The target was a methylated-DNA-protein-cysteine methyltransferase-like protein. Its binding site centered on a loop of proline, leucine, tyrosine and histidine, bordered by helices bearing arginines.

Target sequence: MTMSTRRKNDKPVRPPFPGAIPTVPTSQAKRRILRDGARANELRDTAFRRIILSIPAGKVSTYGQVAAAAGYPLYHRAVARLLRTDPPDHLPWHRVLGAGGEIKLRGEPAIEQRARLKMEGVKFRGKLVNMELFEHALRAWESFD

Starting minibinder, 63 residues: MSDYEEAERILKEIKEIDKTKGYEAAVEYAVKQIMEKGYLDKPTYDDALKYAKLVISTLRAQQ

Computed backbone of the complex, before any changes:
Amino acid sequence: MTMSTRRKNDKPVRPPFPGAIPTVPTSQAKRRILRDGARANELRDTAFRRIILSIPAGKVSTYGQVAAAAGYPLYHRAVARLLRTDPPDHLPWHRVLGAGGEIKLRGEPAIEQRARLKMEGVKFRGKLVNMELFEHALRAWESFD
Amino acid sequence: MSDYEEAERILKEIKEIDKTKGYEAAVEYAVKQIMEKGYLDKPTYDDALKYAKLVISTLRAQQ
């Protein structure tokens, strides 16, 4: 129930050049993508999970950072949706929070997030994580030089 | 009405401004969109600026 598949998506296939992405599809390809929306969401969600797994213990990143690093800038709502619906035990969901260090969850999940972060040594200034010390800068989906 | 159609439109405009008017103009446009369209919850200017720069660097890396 947690992850739908075993570790087949541990690492993406590395392209030979940055930005080696498919060309913008034609209208026919666009209709196919829309019909396959659940599949496209799963590909996107897989990319989000991979980025979230890369956040070290004791560090945090924002929903926007995760979305952009996964190759989906401005898709932070899709990251939030994933984390509301995915089991927490296999994904360090607690290391993802709002801009400025804000815990966006409410109720018991918010309490759990704060507790997990404190156990990892993350410090708060009031309700906000001290982002100057604990923010992990995520790079685009692959950093190559 | 798709949540992502507006995002895709904004991303295309950012790319065009970056290409034709340069980075600083693209950042300015992106900051305005982030603040006006609610891409961050109640952002400070500095929050929006940081996210705008991340968006543009990601778009450039995808090219």

The binder's helices 1 and 3 gathered around the target's P73, L74 and Y75, while a binder loop reached toward its H76, A99 and K104. All structures and outcomes here were computed, and none was measured. Each variant was made from, and compared with, the best design so far, called the reference.

## Variant 1: all three helices

The first mutations were D3->Y + Y4->D + I34->L + T58->I. Binder D3 had formed a salt bridge with target R77, Y4 had rested against target R44, Y75 and A78, and T58 against P73. I34 had no stable contact.

The variant ranked better and became the reference. Y3 lay against target R77, D4 paired with R44 and R81 while still touching Y75, and L34 grazed L74. I58 spread across target A68, P73, A140 and W141. Charge pairing and broader nonpolar contact may both have helped, though no mutation was isolated.

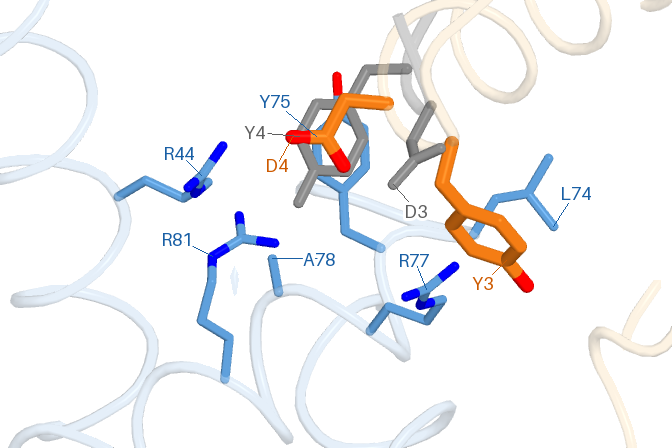
Y4->D and D3->Y near target R44, Y75, R77 and R81, with old side chains gray, new ones orange and target residues blue. Each close-up shows one of several predicted models, with close polar atoms joined by dashes; the text counts only contacts that most of the models share.

## Variant 2: from helix 2 to helix 3

Next came L34->Y + D41->T + Y51->E + A61->G. Binder L34 had grazed target L74, D41 had paired with K104, and A61 had been free. Y51 had nestled among target G64, A68, L74 and H76, hydrogen bonding to the G64 and L74 backbones.

Predicted affinity was far lower, and no reliable binding arrangement emerged. Trading a well-packed ring for a charge was one plausible cause, and losing the K104 salt bridge another.

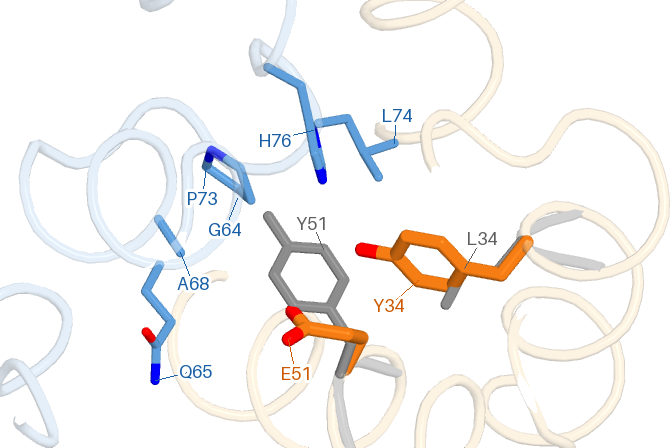
Y51->E and L34->Y laid onto the reference pose, near target G64, A68, L74 and H76.

## Variant 3: a lysine in helix 2

Q33->K changed a binder residue with no lasting target contact. It ranked worse.

K33 also stayed off the target. Elsewhere, binder Y51 lost its packing with target H76, although other contacts appeared, including a salt bridge from binder K50 to target E135. These changes offered no clear explanation.

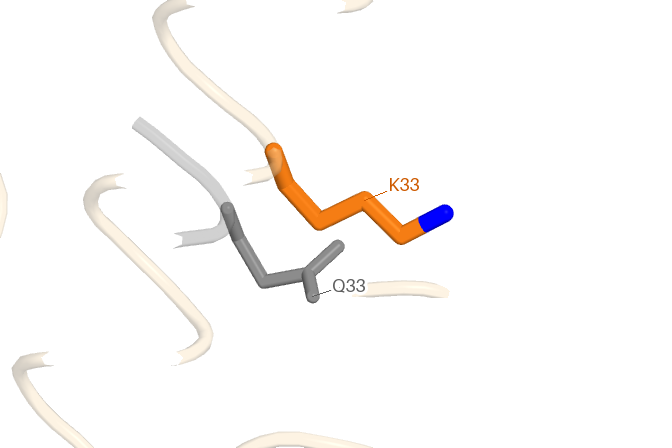
Q33->K, with no target residue near enough to draw.

## Variant 4: a longer acid

D18->E lengthened a side chain on the binder's helix 1, outside the interface. The mutation was predicted to be tolerated, ranking about level, and was not kept. E18 retained the charge and likewise found no partner, probably explaining the tie.

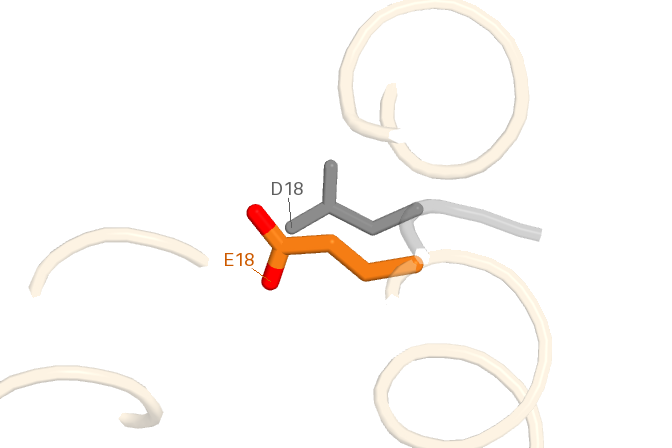
D18->E, with no target residue close enough to show.

## Variant 5: methionine at position 10

I10->M replaced a binder helix 1 residue that leaned on target L74. The change was predicted to impair binding.

M10 still reached L74, and binder L11 gained target P73, but Y51 lost target H76. Branched isoleucine may have supported this patch better than flexible methionine.

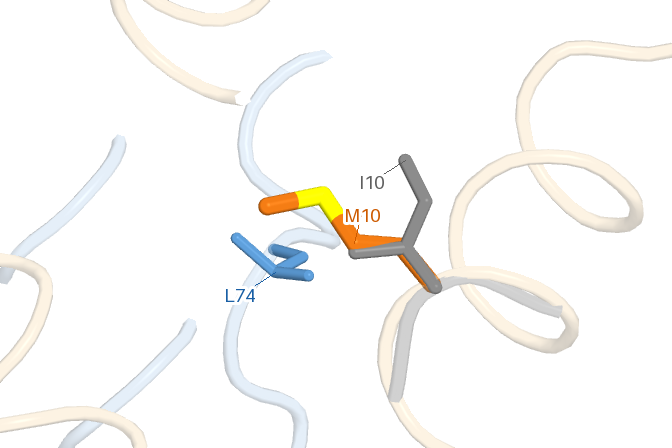
I10->M beside target L74, with the old binder laid onto the new pose.

## Variant 6: one extra carbon

V55->I enlarged a binder helix 3 residue touching target P73. Predicted affinity was essentially unchanged, so the reference kept valine.

I55 reached both P73 and L74, and binder I58 gained target G71, while E8 lost its packing with target Y75. There seemed to be room for the extra carbon, but no net benefit.

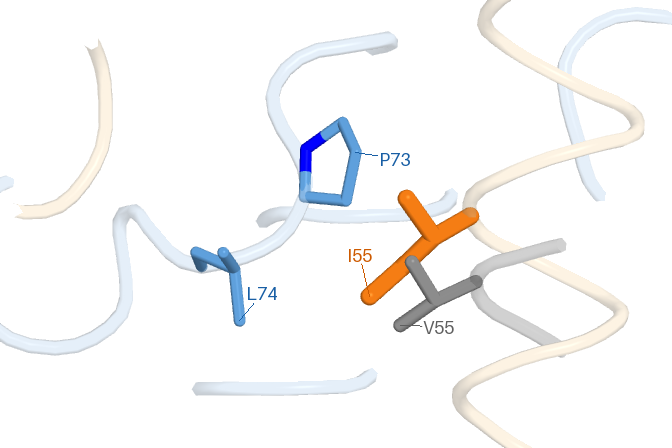
V55->I beside target P73 and L74.

## Variant 7: two acids and helix 3

This variant combined D4->N + D41->E + Y51->H + L54->F. Binder D4 had paired with target R44 and R81, and D41 with K104. Y51 had bonded to the target backbone, and L54 had touched target A68 and A140.

It ranked far worse, with no dependable model of the complex. Histidine may have been too short to replace tyrosine's hydrogen bonds, but any of the four mutations could have contributed.

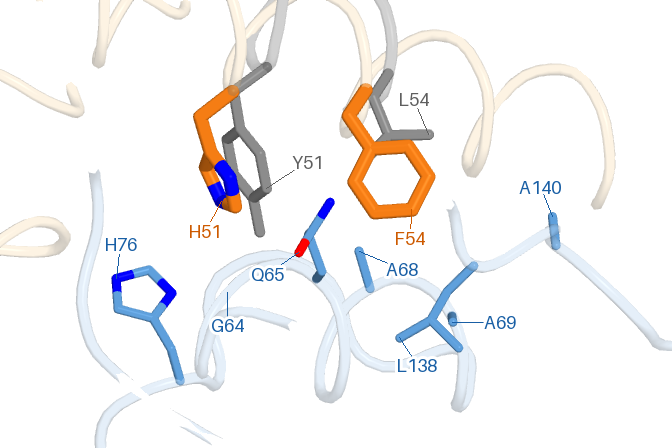
Y51->H and L54->F near target G64, A68, H76 and A140.

## Variant 8: across the interface

D4->M + A7->L + Y39->K + I58->Q altered the binder's partner for target R44 and R81, along with three packing residues. A7 had met target L74 and Y75, Y39 had met L74 and H76, and I58 had covered the patch around P73.

The set was predicted to be severely damaging, and the binder could not be placed reliably. Lost salt bridges, crowding at position 7 and polar groups on nonpolar surfaces were all possible causes.

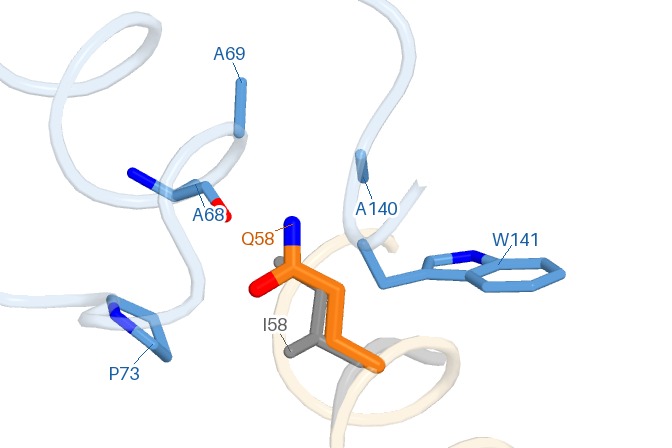
I58->Q laid onto the reference pose, near target A68, P73, A140 and W141.

## Variant 9: phenylalanine at position 40

L40->F changed a binder loop residue that only brushed target H76. Predicted affinity was lower.

F40 settled against target A99, but binder Y51 lost target H76 and I58 lost A140. The larger ring may have gained its contact at the expense of helix 3's fit.

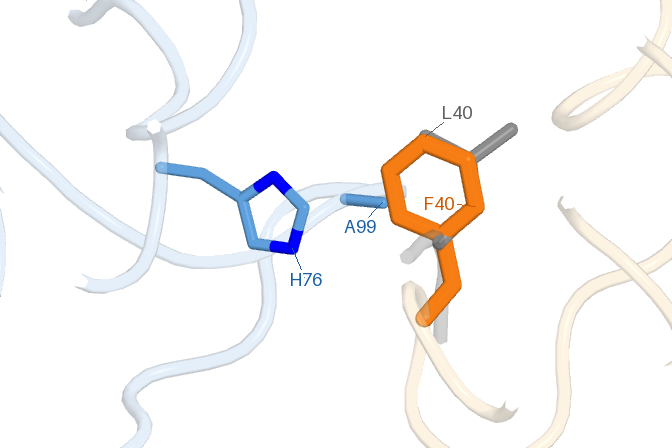
L40->F near target H76 and A99.

## Variant 10: acids to amides

In D4->N + L11->V + D41->N + A61->T, the two binder acids had paired with target R44, R81 and K104. L11 had rested on target L74, and A61 had no partner.

The combination was predicted to destabilize the complex greatly and gave no trustworthy pose. Neutralizing the acids and shortening L11 could each have mattered.

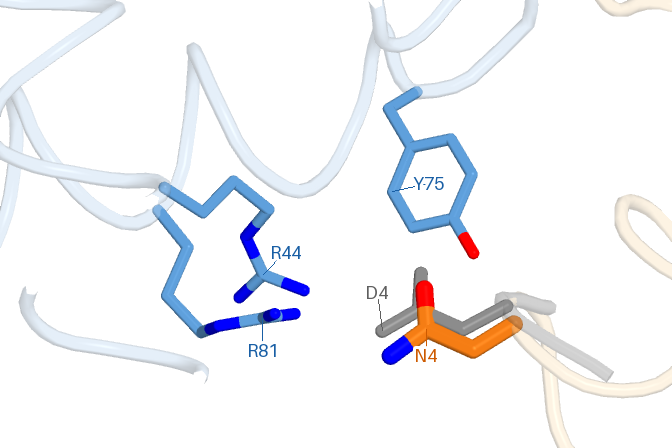
D4->N laid onto the reference pose, near target R44, Y75 and R81.

## Variant 11: position 4 and helix 3

D4->T + Y51->H + I58->L + A61->F revisited the binder's contacts with target R44 and R81 (D4), the G64 and L74 backbones (Y51) and the P73 patch (I58), plus the free A61.

It ranked far worse, leaving no reliable contacts to inspect. Every variant lacking Y51 had now fared badly, which suggested that tyrosine mattered, although each carried other mutations.

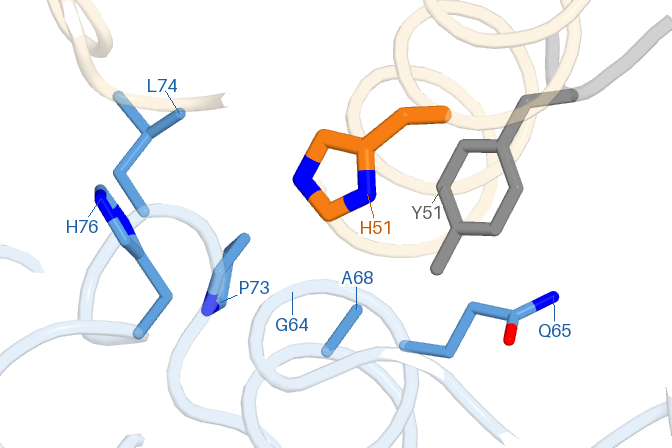
Y51->H among target G64, A68, L74 and H76.

## Variant 12: serine at position 11

L11->S replaced the binder's helix 1 leucine lying against target L74. This single mutation was predicted to impair binding severely.

S11 only skimmed target P73 and L74, and binder Y51 lost target H76. Small, polar serine probably could not supply the nonpolar cover that leucine had given L74.

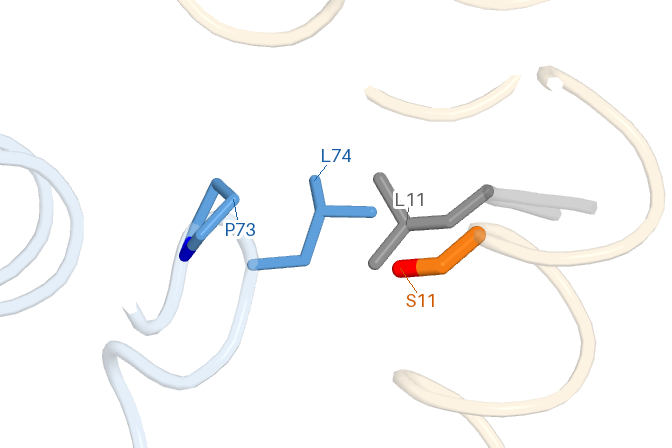
L11->S beside target P73 and L74.

## Variant 13: asparagine at position 41

D41->N was then tried alone. This binder loop aspartate had formed a salt bridge with target K104 while sitting near the like-charged E102.

Predicted affinity was far lower, and the binder's placement became uncertain. Since asparagine has nearly the same shape, attraction to K104 probably outweighed repulsion from E102, though aspartate may also have shaped the loop. This mutation could have been enough to sink variant 10.

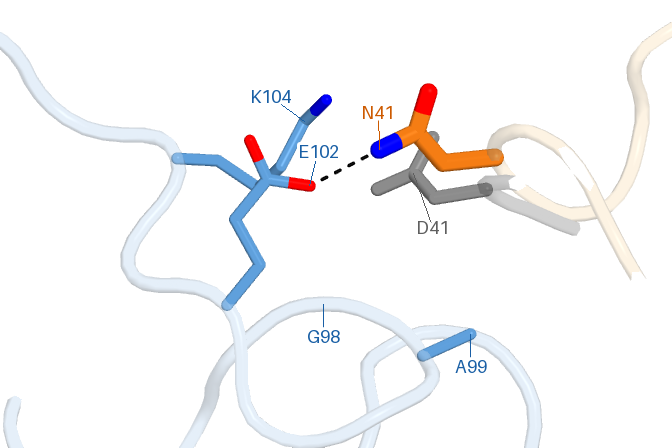
D41->N near target A99, E102 and K104.

## Variant 14: tyrosine at position 42

K42->Y changed the next binder loop residue, which had made no consistent target contact. The variant ranked far better and became the new reference.

Y42 hydrogen bonded to target H76 and lay against H76 and A99. Binder P43 also gained target A99, and K50 paired with E135. Binder Y39 left target L74 and moved its backbone hydrogen bond from H76 to R77, while I58 lost A140. Tyrosine likely suited this partly polar patch by offering both a broad ring and a hydrogen bonding group.

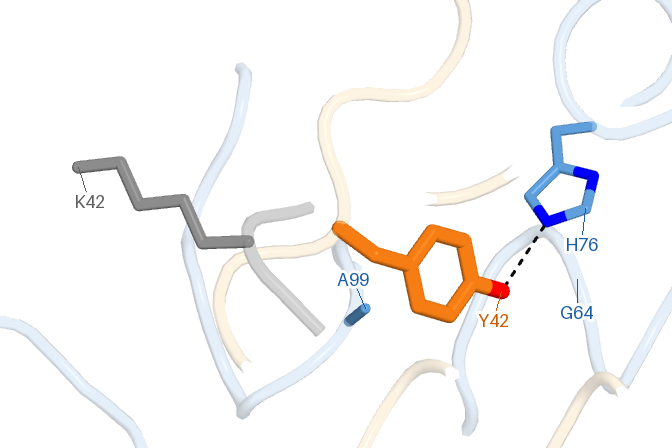
K42->Y near target G64, H76 and A99.

## Variant 15: helices 1 and 3

E8->I + I10->T + D47->Y + V55->L followed. Binder E8 had hydrogen bonded to target Y75, I10 had touched L74, D47 had brushed A99 and G100, and V55 had met P73 and L74.

The set was predicted to be strongly damaging. The pose shifted, and although Y47 bonded to target T62, I8 scarcely reached Y75 and Y39 lost its bond to R77. T10 and L55 kept their partners. Losing the Y75 bond and putting a polar group beside L74 may have contributed.

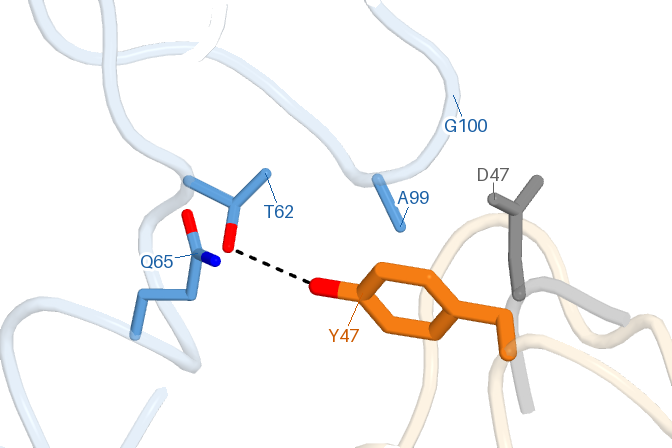
D47->Y near target T62, Q65, A99 and G100.

## Variant 16: nonpolar replacements

Y3->F + L11->W + P43->I + V55->I changed binder residues resting on target R77, L74, A99 and the P73 and L74 pair, respectively. It ranked far worse.

In a shifted pose, W11 met target Y72, P73 and Y75 instead of L74. F3 only grazed the arginines, I43 lost A99, and binder E8 lost its bond to Y75. With V55->I tolerated earlier, suspicion fell on the other three, including a tryptophan perhaps too bulky for leucine's place.

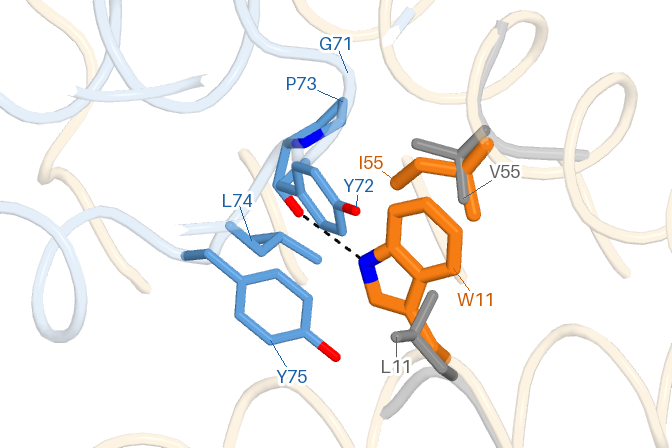
L11->W and V55->I near target Y72, P73, L74 and Y75, with the old binder laid onto the new pose.

## Variant 17: added charges

In Y3->E + I10->V + K12->R + S57->K, binder Y3 had lain against target R77 and I10 against L74, while K12 and S57 had no regular partners.

Predicted affinity was much lower. E3 formed salt bridges with target R77 and R81, K57 paired with D145, and V10 kept L74. However, the binder shifted, and both Y42 and Y51 lost target H76. The new charge pairs apparently could not compensate.

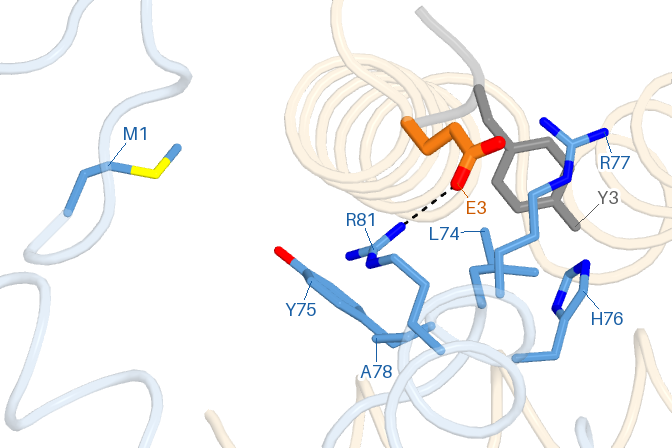
Y3->E near target Y75, H76, R77 and R81.

## Variant 18: helix 1 and the loop

E8->R + L11->M + I14->L + Y42->K changed binder E8, which had bonded to target Y75, and L11 and I14, which had touched L74 closely and lightly, respectively. Y42 had engaged target H76 and A99.

The variant was predicted to destabilize the complex severely, and no credible pose remained. Undoing K42->Y was a likely contributor, but lysine had allowed a pose before, so the helix 1 mutations probably mattered too.

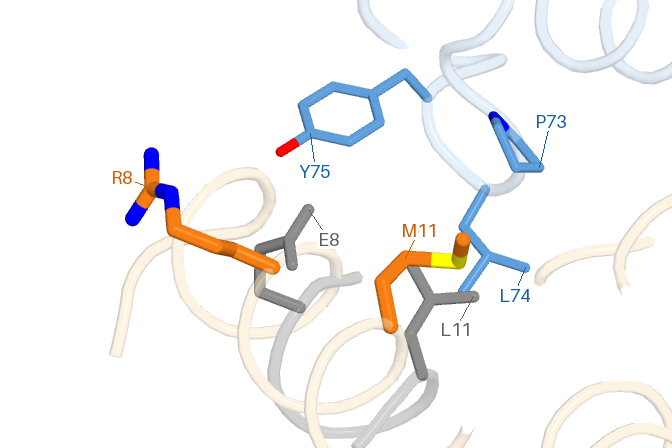
L11->M and E8->R near target P73, L74 and Y75.

## What the target wants

The best design was variant 14, carrying D3->Y + Y4->D + I34->L + K42->Y + T58->I. It ranked far better than the start, with a confidently predicted interface.

Final sequence: MSYDEEAERILKEIKEIDKTKGYEAAVEYAVKQLMEKGYLDYPTYDDALKYAKLVISILRAQQ

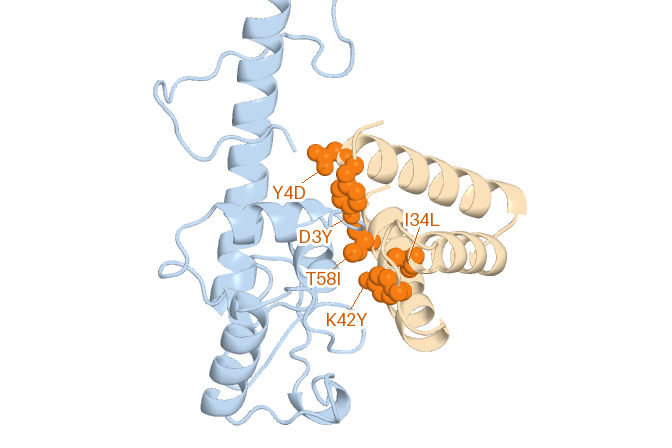
The final complex, with the target pale blue, the binder pale orange and side chains that differ from the start as orange spheres.

The predictions favored a snug nonpolar surface around target A68, P73 and L74, supplied by binder A7, I10, L11, L54, V55 and I58. Single mutations supported isoleucine over methionine at 10 and leucine over serine at 11, while 55 accepted valine or isoleucine.

In the binder loop, they favored aspartate at 41, tyrosine at 42 against target H76 and A99, and leucine over phenylalanine at 40. Binder Y51 bonding to the target backbone, Y3 against target R77, D4 facing target R44 and E8 bonding to target Y75 also looked worth keeping, though these were changed only in combinations.

The predictions argued against neutralizing binder D41, thinning the nonpolar cover of target L74, or adding contacts at the cost of those that binder Y42 and Y51 made with target H76.